# Shaping an antibody Fv against ribonuclease VapC

The target was the bacterial ribonuclease VapC: MENRVVIDTSVFLAILLQENDAKQYRQALLDIHKALVSSATMVEMYIVVSHRLGAEGIILLNQMLASDLFEVKSVTPEQAEIAQNGYLRYGKGRDPAGLNFGDLFSYALAKQEDLPLLFKGFDFSKTDLQSAL

The starting Fv, with its heavy and light chains each numbered sequentially: VH: QVQLVESGGVVVQPGGSLRLSCAASGFTFEYVFMHWVRQAPGKGLEWVSLISDQGDYTHYSDSVKGRFTISRDNSKNSLYLQMNSLRTEDTALYYCAKFNNYVGGKYYIDAWGQGTLVTVSS VL: QSVLTQPPSASGTPGQRVTISCSGSSANIFLLFVNWYQHLPGTAPKLLIYSRNKRASGVPDRFSGSKSGTSASLAISGLQSEDEADYYCAALDLNARYVFGGGTKLTVL

Predicted starting complex, target first:
């Protein structure tokens, strides 16, 4: 009842694009009570999904985000400070993790909430965040 | 009062073509996605096709893709289904159906017509 | 095209509670919404339950919907003779196709 995670754009895209590992992320979500999504991550997803999948993708993204599984969280000044510190430590061009602008909002939410992050790729694996996989 | 009235269902031979129409009223037609759903004799409901509110994208079931074309004319509040290369297994009652008006990212069919019968036989 | 599986038939006597299952996957029922339709012979299908558990306007409260993981259920309490109908679950899939289950014929004995 208490499995809570933060979810990154990369996982939404893996599912919506039906990438080879999409089932792994859907299975991980079956055991999750709540998946927190930064409102900045939500904006990034709408932009990327609109470009990659058009109106079909937006319909599916809206359906997913309307689910009780997902909780959209506002970006706060505290999160902005956490994101700044995350960039100084792990930012692109500063560290092998190479976090970009969008990554920092998932990072900041996960740090603020003290929750593991569900992500695809290697960037976050080189940070101080716990992986939800 | 939402009303969907299908027409155009007739007996047609295999390989033939047929165009179905659906007249819509009682809602703002250009704001909603529209569907065709069919039911073959003794069978369940089978989704056939959808079209977006502005007609900018369409989807088809695998059983009809390449043979059927869904279209709409928002100025006439009308939905159409052009059916080509008809087969006996296309014999069914064809329903016009609409999605709800968008509310919070949730989509479901909330209204149906009475259907129009298409019979494909030689 | 994804598959939603329902039992082909169900039955009960007046006053009983009957449930109808709909088995799907993480790609439809779990991540997306399931809806339920009643189809009485000779009429248009009718929305019963939308968004997993919300009753459509005019639907009696003895109809309820629920979801657990990758499966959904329609429950009918206080079964009445007029509930004899075909019942369908439906959902969008991750290809944005609106998929129906195979349907369940409910007989009231």
């Amino acid at each position: 009842m208490e499995n809570r995670v933060v979810i990154d754009t990369s996982v939404f895209l893996a599912i919506l694009l039906q990438e080879n590992d999409a089932k792994q992320y859907r299975q991980a979500l079956l055991d999750i009570h709540k998946a927190l999504v930064s409102s900045a991550t939500m904006v990034e997803m709408y932009i990327v999904v609109s470009h990659r999948l058009g109106a079909e993708g937006i319909i599916l993204l809206n359906q997913m985000l309307a689910s009780d599984l997902f909780e959209v969280k506002s970006v706060t000044p505290e999160q902005a400070e956490i994101a700044q510190n995350g960039y100084l430590r792990y930012g692109k061009g500063r560290d092998p993790a190479g976090l970009n602008f969008g990554d920092l909002f998932s990072y900041a939410l996960a740090k603020q909430e003290d929750l593991p992050l569900l992500f695809k790729g290697f960037d976050f694996s080189k940070t101080d965040l716990q992986s939800a996989l | 009062q939402v009303q969907l009235v299908e027409s155009g269902g007739v007996v047609v031979q295999p390989g033939g073509s047929l165009r179905l129409s659906c007249a819509a009223s009682g809602f703002t037609f250009e704001y909603v996605f529209m569907h065709w759903v069919r039911q073959a004799p003794g069978k369940g409901l089978e989704w056939v096709s959808l079209i977006s509110d502005q007609g900018d994208y369409t989807h088809y079931s695998d059983s009809v893709k390449g043979r059927f074309t869904i279209s709409r004319d928002n100025s006439k509040n009308s939905l159409y289904l052009q059916m080509n290369s008809l087969r006996t297994e296309d014999t069914a009652l064809y329903y016009c159906a609409k999605f709800n008006n968008y509310v919070g990212g949730k989509y479901y069919i909330d209204a149906w017509g009475q259907g129009t019968l298409v019979t494909v036989s030689s | 095209q994804s598959v939603l599986t329902q039992p082909p038939s169900a039955s009960g006597t007046p006053g009983q509670r009957v449930t109808i299952s709909c088995s799907g996957s993480s790609a439809n029922i779990f991540l997306l919404f399931v809806n339920w339709y009643q189809h009485l012979p000779g009429t248009a299908p009718k929305l019963l339950i939308y968004s997993r558990n919300k009753r459509a306007s005019g639907v009696p409260d003895r109809f309820s919907g629920s979801k657990s993981g990758t499966s959904a259920s329609l429950a009918i309490s206080g079964l009445q003779s007029e509930d004899e109908a075909d019942y369908y679950c439906a959902a969008l899939d991750l290809n944005a196709r609106y998929v129906f289950g195979g349907g369940t014929k409910l007989t009231v004995l």

Every structure and outcome here came from computer modelling, and none was checked in the laboratory.

## 1. Light p.Phe30Arg

Our first mutant, light p.Phe30Arg, was predicted to destabilize the complex. In the starting design, this CDR-L1 phenylalanine rested against Leu29, Leu30 and Leu69 of the target. With arginine there, the antibody could no longer be placed with confidence, so we had no new contacts to read. A cluster of leucines offers a charged group nothing to pair with, which may have been the trouble. The starting design remained our template, the best design so far.

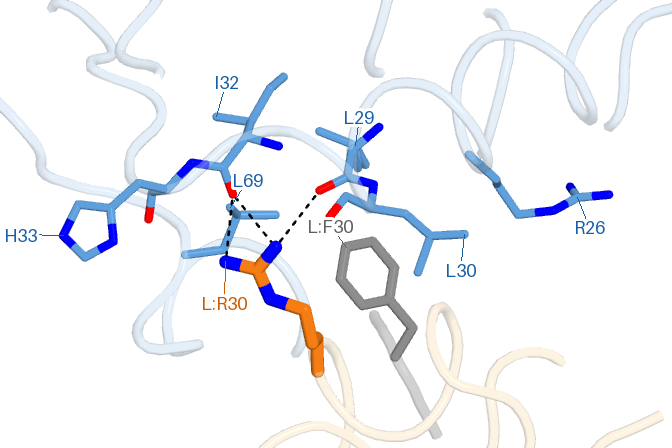
Light p.Phe30Arg near target Leu29, Leu30 and Leu69, with the old side chain in gray, the new one in orange and the target's residues in blue. In every panel, a dashed line is a polar contact in that particular model; some don't hold up in repeat predictions, and the text doesn't count them.

## 2. Light p.Leu32Phe

Further along the same loop, light p.Leu32Phe was predicted to stabilize the complex. The leucine had touched only target Gln63, whereas the ring also reached Leu60 and Met64, presumably covering more of that helix's hydrophobic face.

The surroundings adjusted too. The backbone of heavy Gly105 formed a hydrogen bond to target Gln63, light Arg52 made a salt bridge with target Asp68, and light Thr70 met target Leu30. Light Ala27 and Phe33 let go of target Arg26 and Gln63, respectively. This mutant became the template.

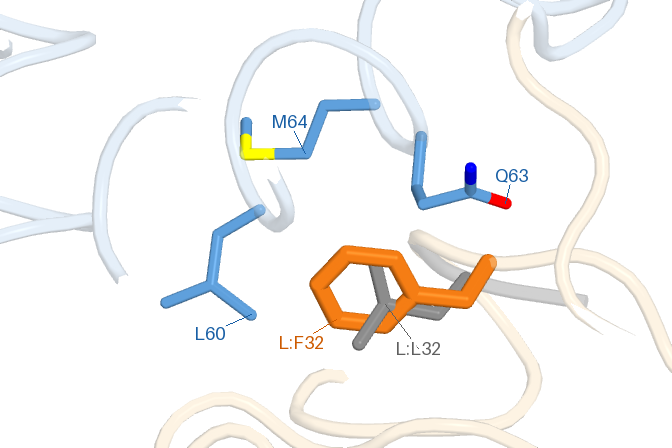
Light p.Leu32Phe beside target Leu60, Gln63 and Met64.

## 3. Light p.Phe30Leu

Back at light position 30, the swap p.Phe30Leu was predicted to be helpful. Leucine kept the ring's partners on the target, Leu29, Leu30 and Leu69, and added Arg26. Nearby, the backbones of light Ser26 and Leu31 gained hydrogen bonds to target Arg26 and Ser67, and light Leu31 settled against target Phe70. Light Thr70 lost touch with target Leu30, as did light Leu94 with target Arg26.

Why might a smaller residue do better? Perhaps it stayed hydrophobic while letting the loop sit more snugly. We carried it forward alongside light Phe32.

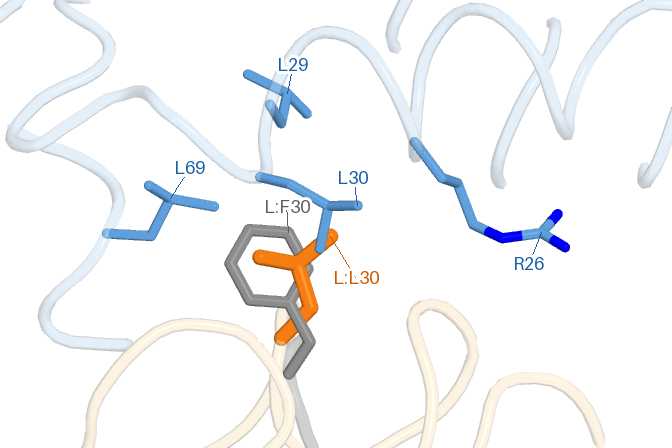
Light p.Phe30Leu among target Arg26, Leu29, Leu30 and Leu69.

## 4. Heavy p.Phe33Leu

Heavy p.Phe33Leu, in CDR-H1, was predicted to be harmless, scarcely differing from the template. Phenylalanine had leaned on target Ile59, while leucine found no lasting partner. That contact apparently contributed little, perhaps because heavy Tyr57 and Tyr107 also covered Ile59. With nothing gained, the template kept its phenylalanine.

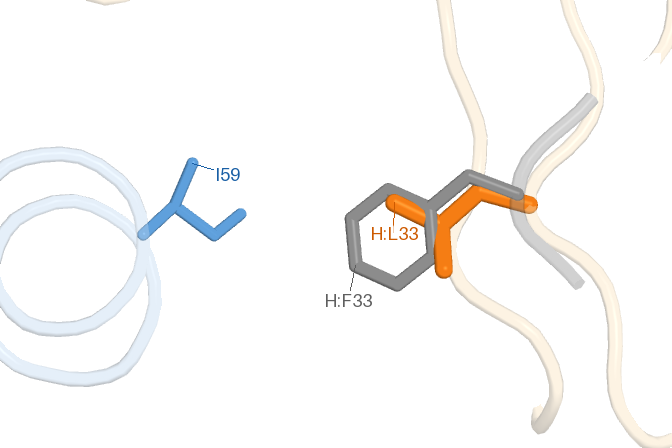
Heavy p.Phe33Leu next to target Ile59.

## 5. Light p.Leu94Met

In CDR-L3, light p.Leu94Met was predicted to be harmful. Leucine had rested on target Ile15. Methionine kept that contact, extended to Leu16 and Gln18, and hydrogen-bonded to Gln18 through its backbone. Light Leu31 also picked up target Arg26.

So the interface looked richer and yet fared worse, which the contacts did not explain. A compact, branched side chain may simply have fitted better here. Leucine stayed.

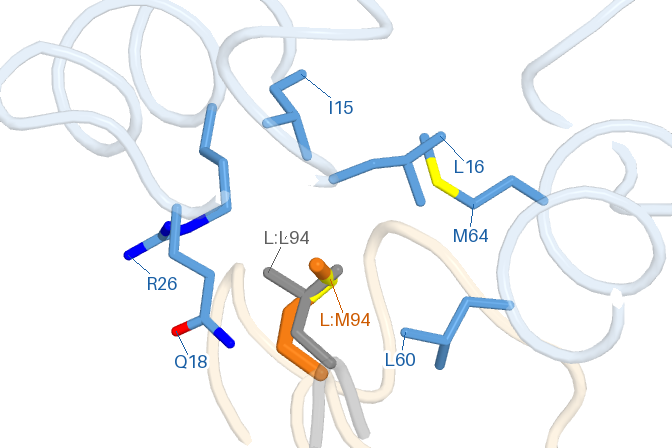
Light p.Leu94Met near target Ile15, Leu16 and Gln18.

## 6. Heavy p.His59Tyr

The CDR-H2 swap heavy p.His59Tyr was predicted to destabilize the complex. In the template, histidine only grazed target Glu56. Tyrosine lay against that glutamate and hydrogen-bonded to it, and light Leu94 gained a contact with target Gln18.

But look at the neighbour. Heavy Tyr57 lost both its own hydrogen bond to Glu56 and its contact with target Ile59, while light Leu92 came away from target Leu60. The new tyrosine seemed to compete with one already well placed. We kept the histidine.

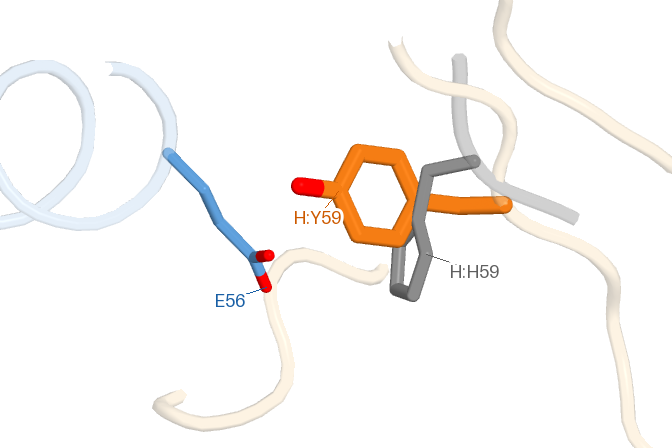
Heavy p.His59Tyr facing target Glu56.

## 7. Light p.Leu30Trp

With light p.Leu30Trp, the complex was predicted to be strongly destabilized. Leucine had nestled among target Arg26, Leu29, Leu30 and Leu69, but the tryptophan mutant yielded no reliable binding arrangement. We could only infer the cause: leucine had already outdone phenylalanine, so a still larger ring was probably too much for the space. The template was unchanged.

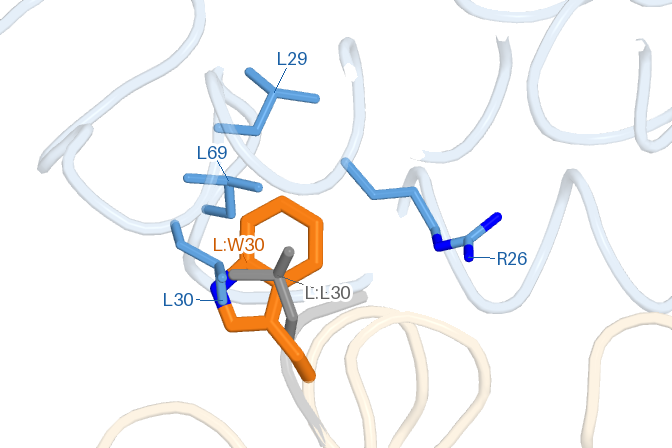
Light p.Leu30Trp with target Arg26, Leu29, Leu30 and Leu69.

## 8. Heavy p.Tyr102Asn

Heavy p.Tyr102Asn was predicted to leave the stability of the complex essentially unchanged. Neither residue held a consistent contact with the target, which probably explains why so different a side chain mattered so little. Belonging to CDR-H3 did not by itself make a residue important. Tyrosine remained in the template.

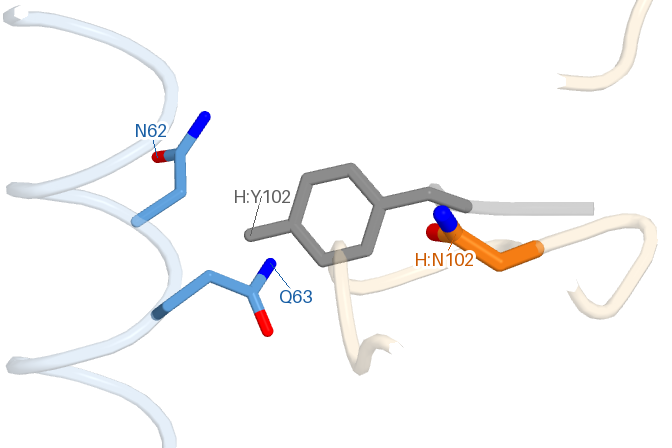
Heavy p.Tyr102Asn in the vicinity of target Asn62 and Gln63.

## 9. Light p.Leu30Asn

For light p.Leu30Asn, the predicted effect was harmful. Asparagine held on to target Leu30 but gave up Arg26, Leu29 and Leu69. Light Ser26 gained a contact with target Leu30 and lost its backbone hydrogen bond to target Arg26.

Asparagine is close to leucine in size, so this comparison mostly tested polarity. Taken with arginine, phenylalanine and tryptophan, it suggested that the site called for both moderate size and a hydrophobic surface. Leucine offered both, and we retained it.

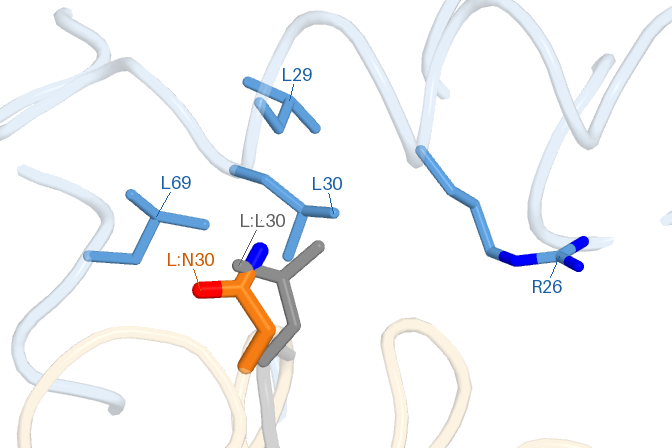
Light p.Leu30Asn alongside target Arg26, Leu29, Leu30 and Leu69.

## 10. Light p.Phe32Met

Light p.Phe32Met was predicted to destabilize the complex severely. The ring had spanned target Leu60, Gln63 and Met64. In a shifted pose, methionine left that helix and touched Leu69 instead. Heavy Gly105 lost its backbone hydrogen bond to target Gln63, and light Leu30 separated from target Arg26.

Both leucine and methionine had now fallen short of phenylalanine here. Being hydrophobic was apparently not enough, and the broad, rigid ring may have helped to seat the whole antibody. It stayed in the template.

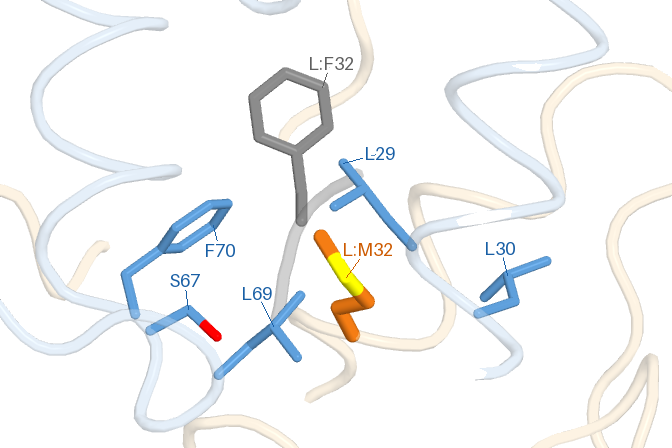
Light p.Phe32Met near target Ser67, Leu69 and Phe70, with the old binder overlaid on the new pose.

## 11. Heavy p.Tyr57Asn

Returning to CDR-H2, heavy p.Tyr57Asn was predicted to be very harmful. Tyrosine had lain across target Ala55, Glu56 and Ile59 while hydrogen-bonding to Glu56. The shorter asparagine merely brushed Ala55 and Glu56. Heavy His59 took over the contact and hydrogen bond with Glu56, but heavy Gly105 lost its backbone bond to target Gln63, and light Ala96 left target Leu60.

As in the heavy Tyr59 mutant, another residue bonding to Glu56 did not make up the loss. Tyr57 probably mattered for its ring as well as its hydroxyl, and we kept it.

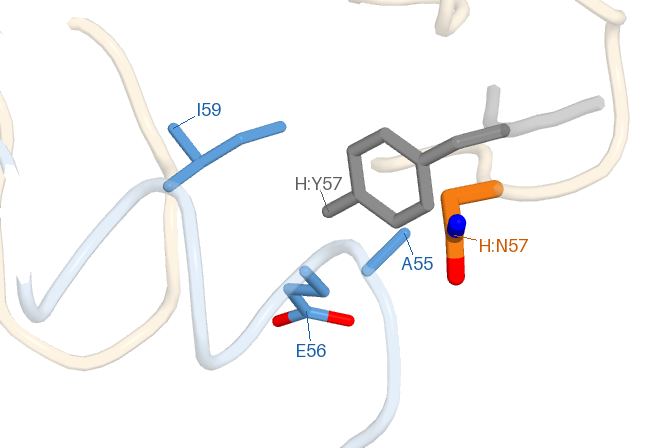
Heavy p.Tyr57Asn opposite target Ala55, Glu56 and Ile59.

## 12. Light p.Leu94Trp

A large destabilization was predicted for light p.Leu94Trp. Where leucine had met only target Ile15, tryptophan also reached Leu16, Arg26 and Met64, and its backbone hydrogen-bonded to Gln18. Meanwhile, target Arg26 lost its hydrogen bond with light Ser26 and its contact with light Leu30, and heavy Tyr57 slipped off target Ile59.

The bulky ring may have crowded out established contacts. Both longer residues tried here touched more of the target and did worse, so the template retained leucine.

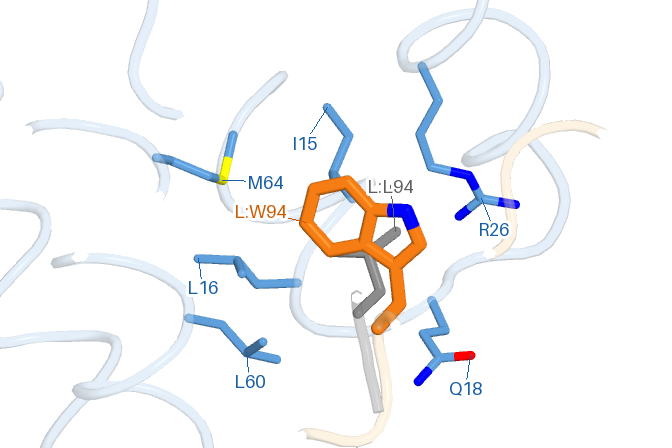
Light p.Leu94Trp amid target Ile15, Leu16, Gln18, Arg26 and Met64.

## 13. Light p.Phe33Asn

In CDR-L1, light p.Phe33Asn was predicted to stabilize the complex. Phenylalanine had lain against target Ala66, Ser67 and Asp68, where a helix gives way to a loop. Asparagine stayed in touch with Ser67 and made a hydrogen bond to the backbone of Ala66.

Helix ends often expose backbone carbonyls, and this stretch carried polar side chains too. A small amide plausibly suited it better than a hydrophobic ring. This mutant became the template.

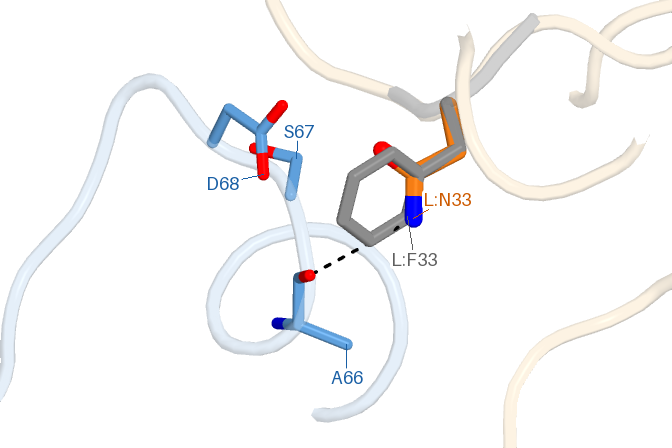
Light p.Phe33Asn by target Ala66, Ser67 and Asp68.

## 14. Light p.Ala96Asp

The CDR-L3 swap light p.Ala96Asp was predicted to do substantial harm. Alanine had tucked against target Glu56 and Leu60. Aspartate instead brought a negative charge close to that of Glu56. Heavy Tyr57 lost its hydrogen bond to this glutamate, and light Leu92 lost its contact with target Leu60.

There were gains: light Leu31 met target Ile15, light Leu94 met target Gln18, and light Asn33 bonded to the backbone of target Asp68. Repulsion between the two acids most likely outweighed them. Alanine stayed.

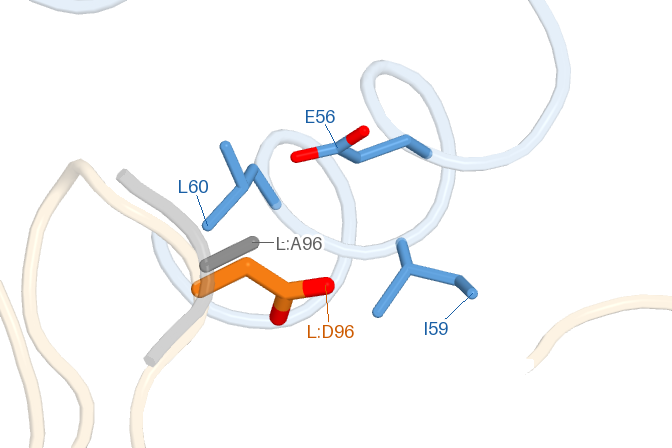
Light p.Ala96Asp close to target Glu56, Ile59 and Leu60.

## What the predictions favored

The best design was mutant 13, carrying light p.Phe30Leu, p.Leu32Phe and p.Phe33Asn. It was predicted to form a far more stable complex than the starting design, with a confidently modelled interface.

Its sequence was: VH: QVQLVESGGVVVQPGGSLRLSCAASGFTFEYVFMHWVRQAPGKGLEWVSLISDQGDYTHYSDSVKGRFTISRDNSKNSLYLQMNSLRTEDTALYYCAKFNNYVGGKYYIDAWGQGTLVTVSS VL: QSVLTQPPSASGTPGQRVTISCSGSSANILLFNVNWYQHLPGTAPKLLIYSRNKRASGVPDRFSGSKSGTSASLAISGLQSEDEADYYCAALDLNARYVFGGGTKLTVL

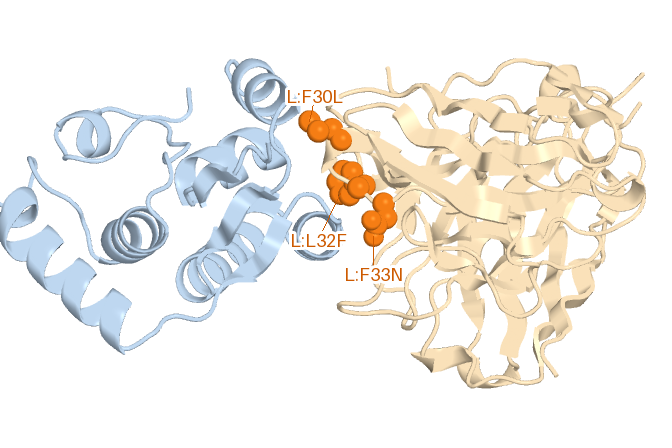
The final complex, with VapC in pale blue, the antibody in pale orange and the side chains that differ from the start as orange spheres.

So what did this target want? In CDR-L1, the predictions favored a medium-sized hydrophobic residue at light 30 for the target's leucine cluster, an aromatic ring at light 32 over target Leu60, Gln63 and Met64, and a small amide at light 33 for the backbone of target Ala66. Elsewhere, they favored tyrosine at heavy 57 across target Glu56 and Ile59, a compact leucine at light 94 against target Ile15, and a small, uncharged residue at light 96.

Other contacts supported the modelled interface, though no swap tested them. Heavy Gly105 and Tyr107 and light Leu92 engaged target Gln63, and light Leu31 rested on target Met64 and Phe70. Light Ser26, Arg52 and Asn95 made polar links to target Arg26, Asp68 and Gln18, respectively. Heavy 33 and 102 were indifferent to the one swap tried at each.

The predictions argued against polar, charged or oversized residues at light 30, giving up the ring at light 32 or heavy 57, longer side chains at light 94, a competing tyrosine at heavy 59, and an acid beside target Glu56. Above all, they favored side chains that matched their patch of the target without displacing the contacts around them.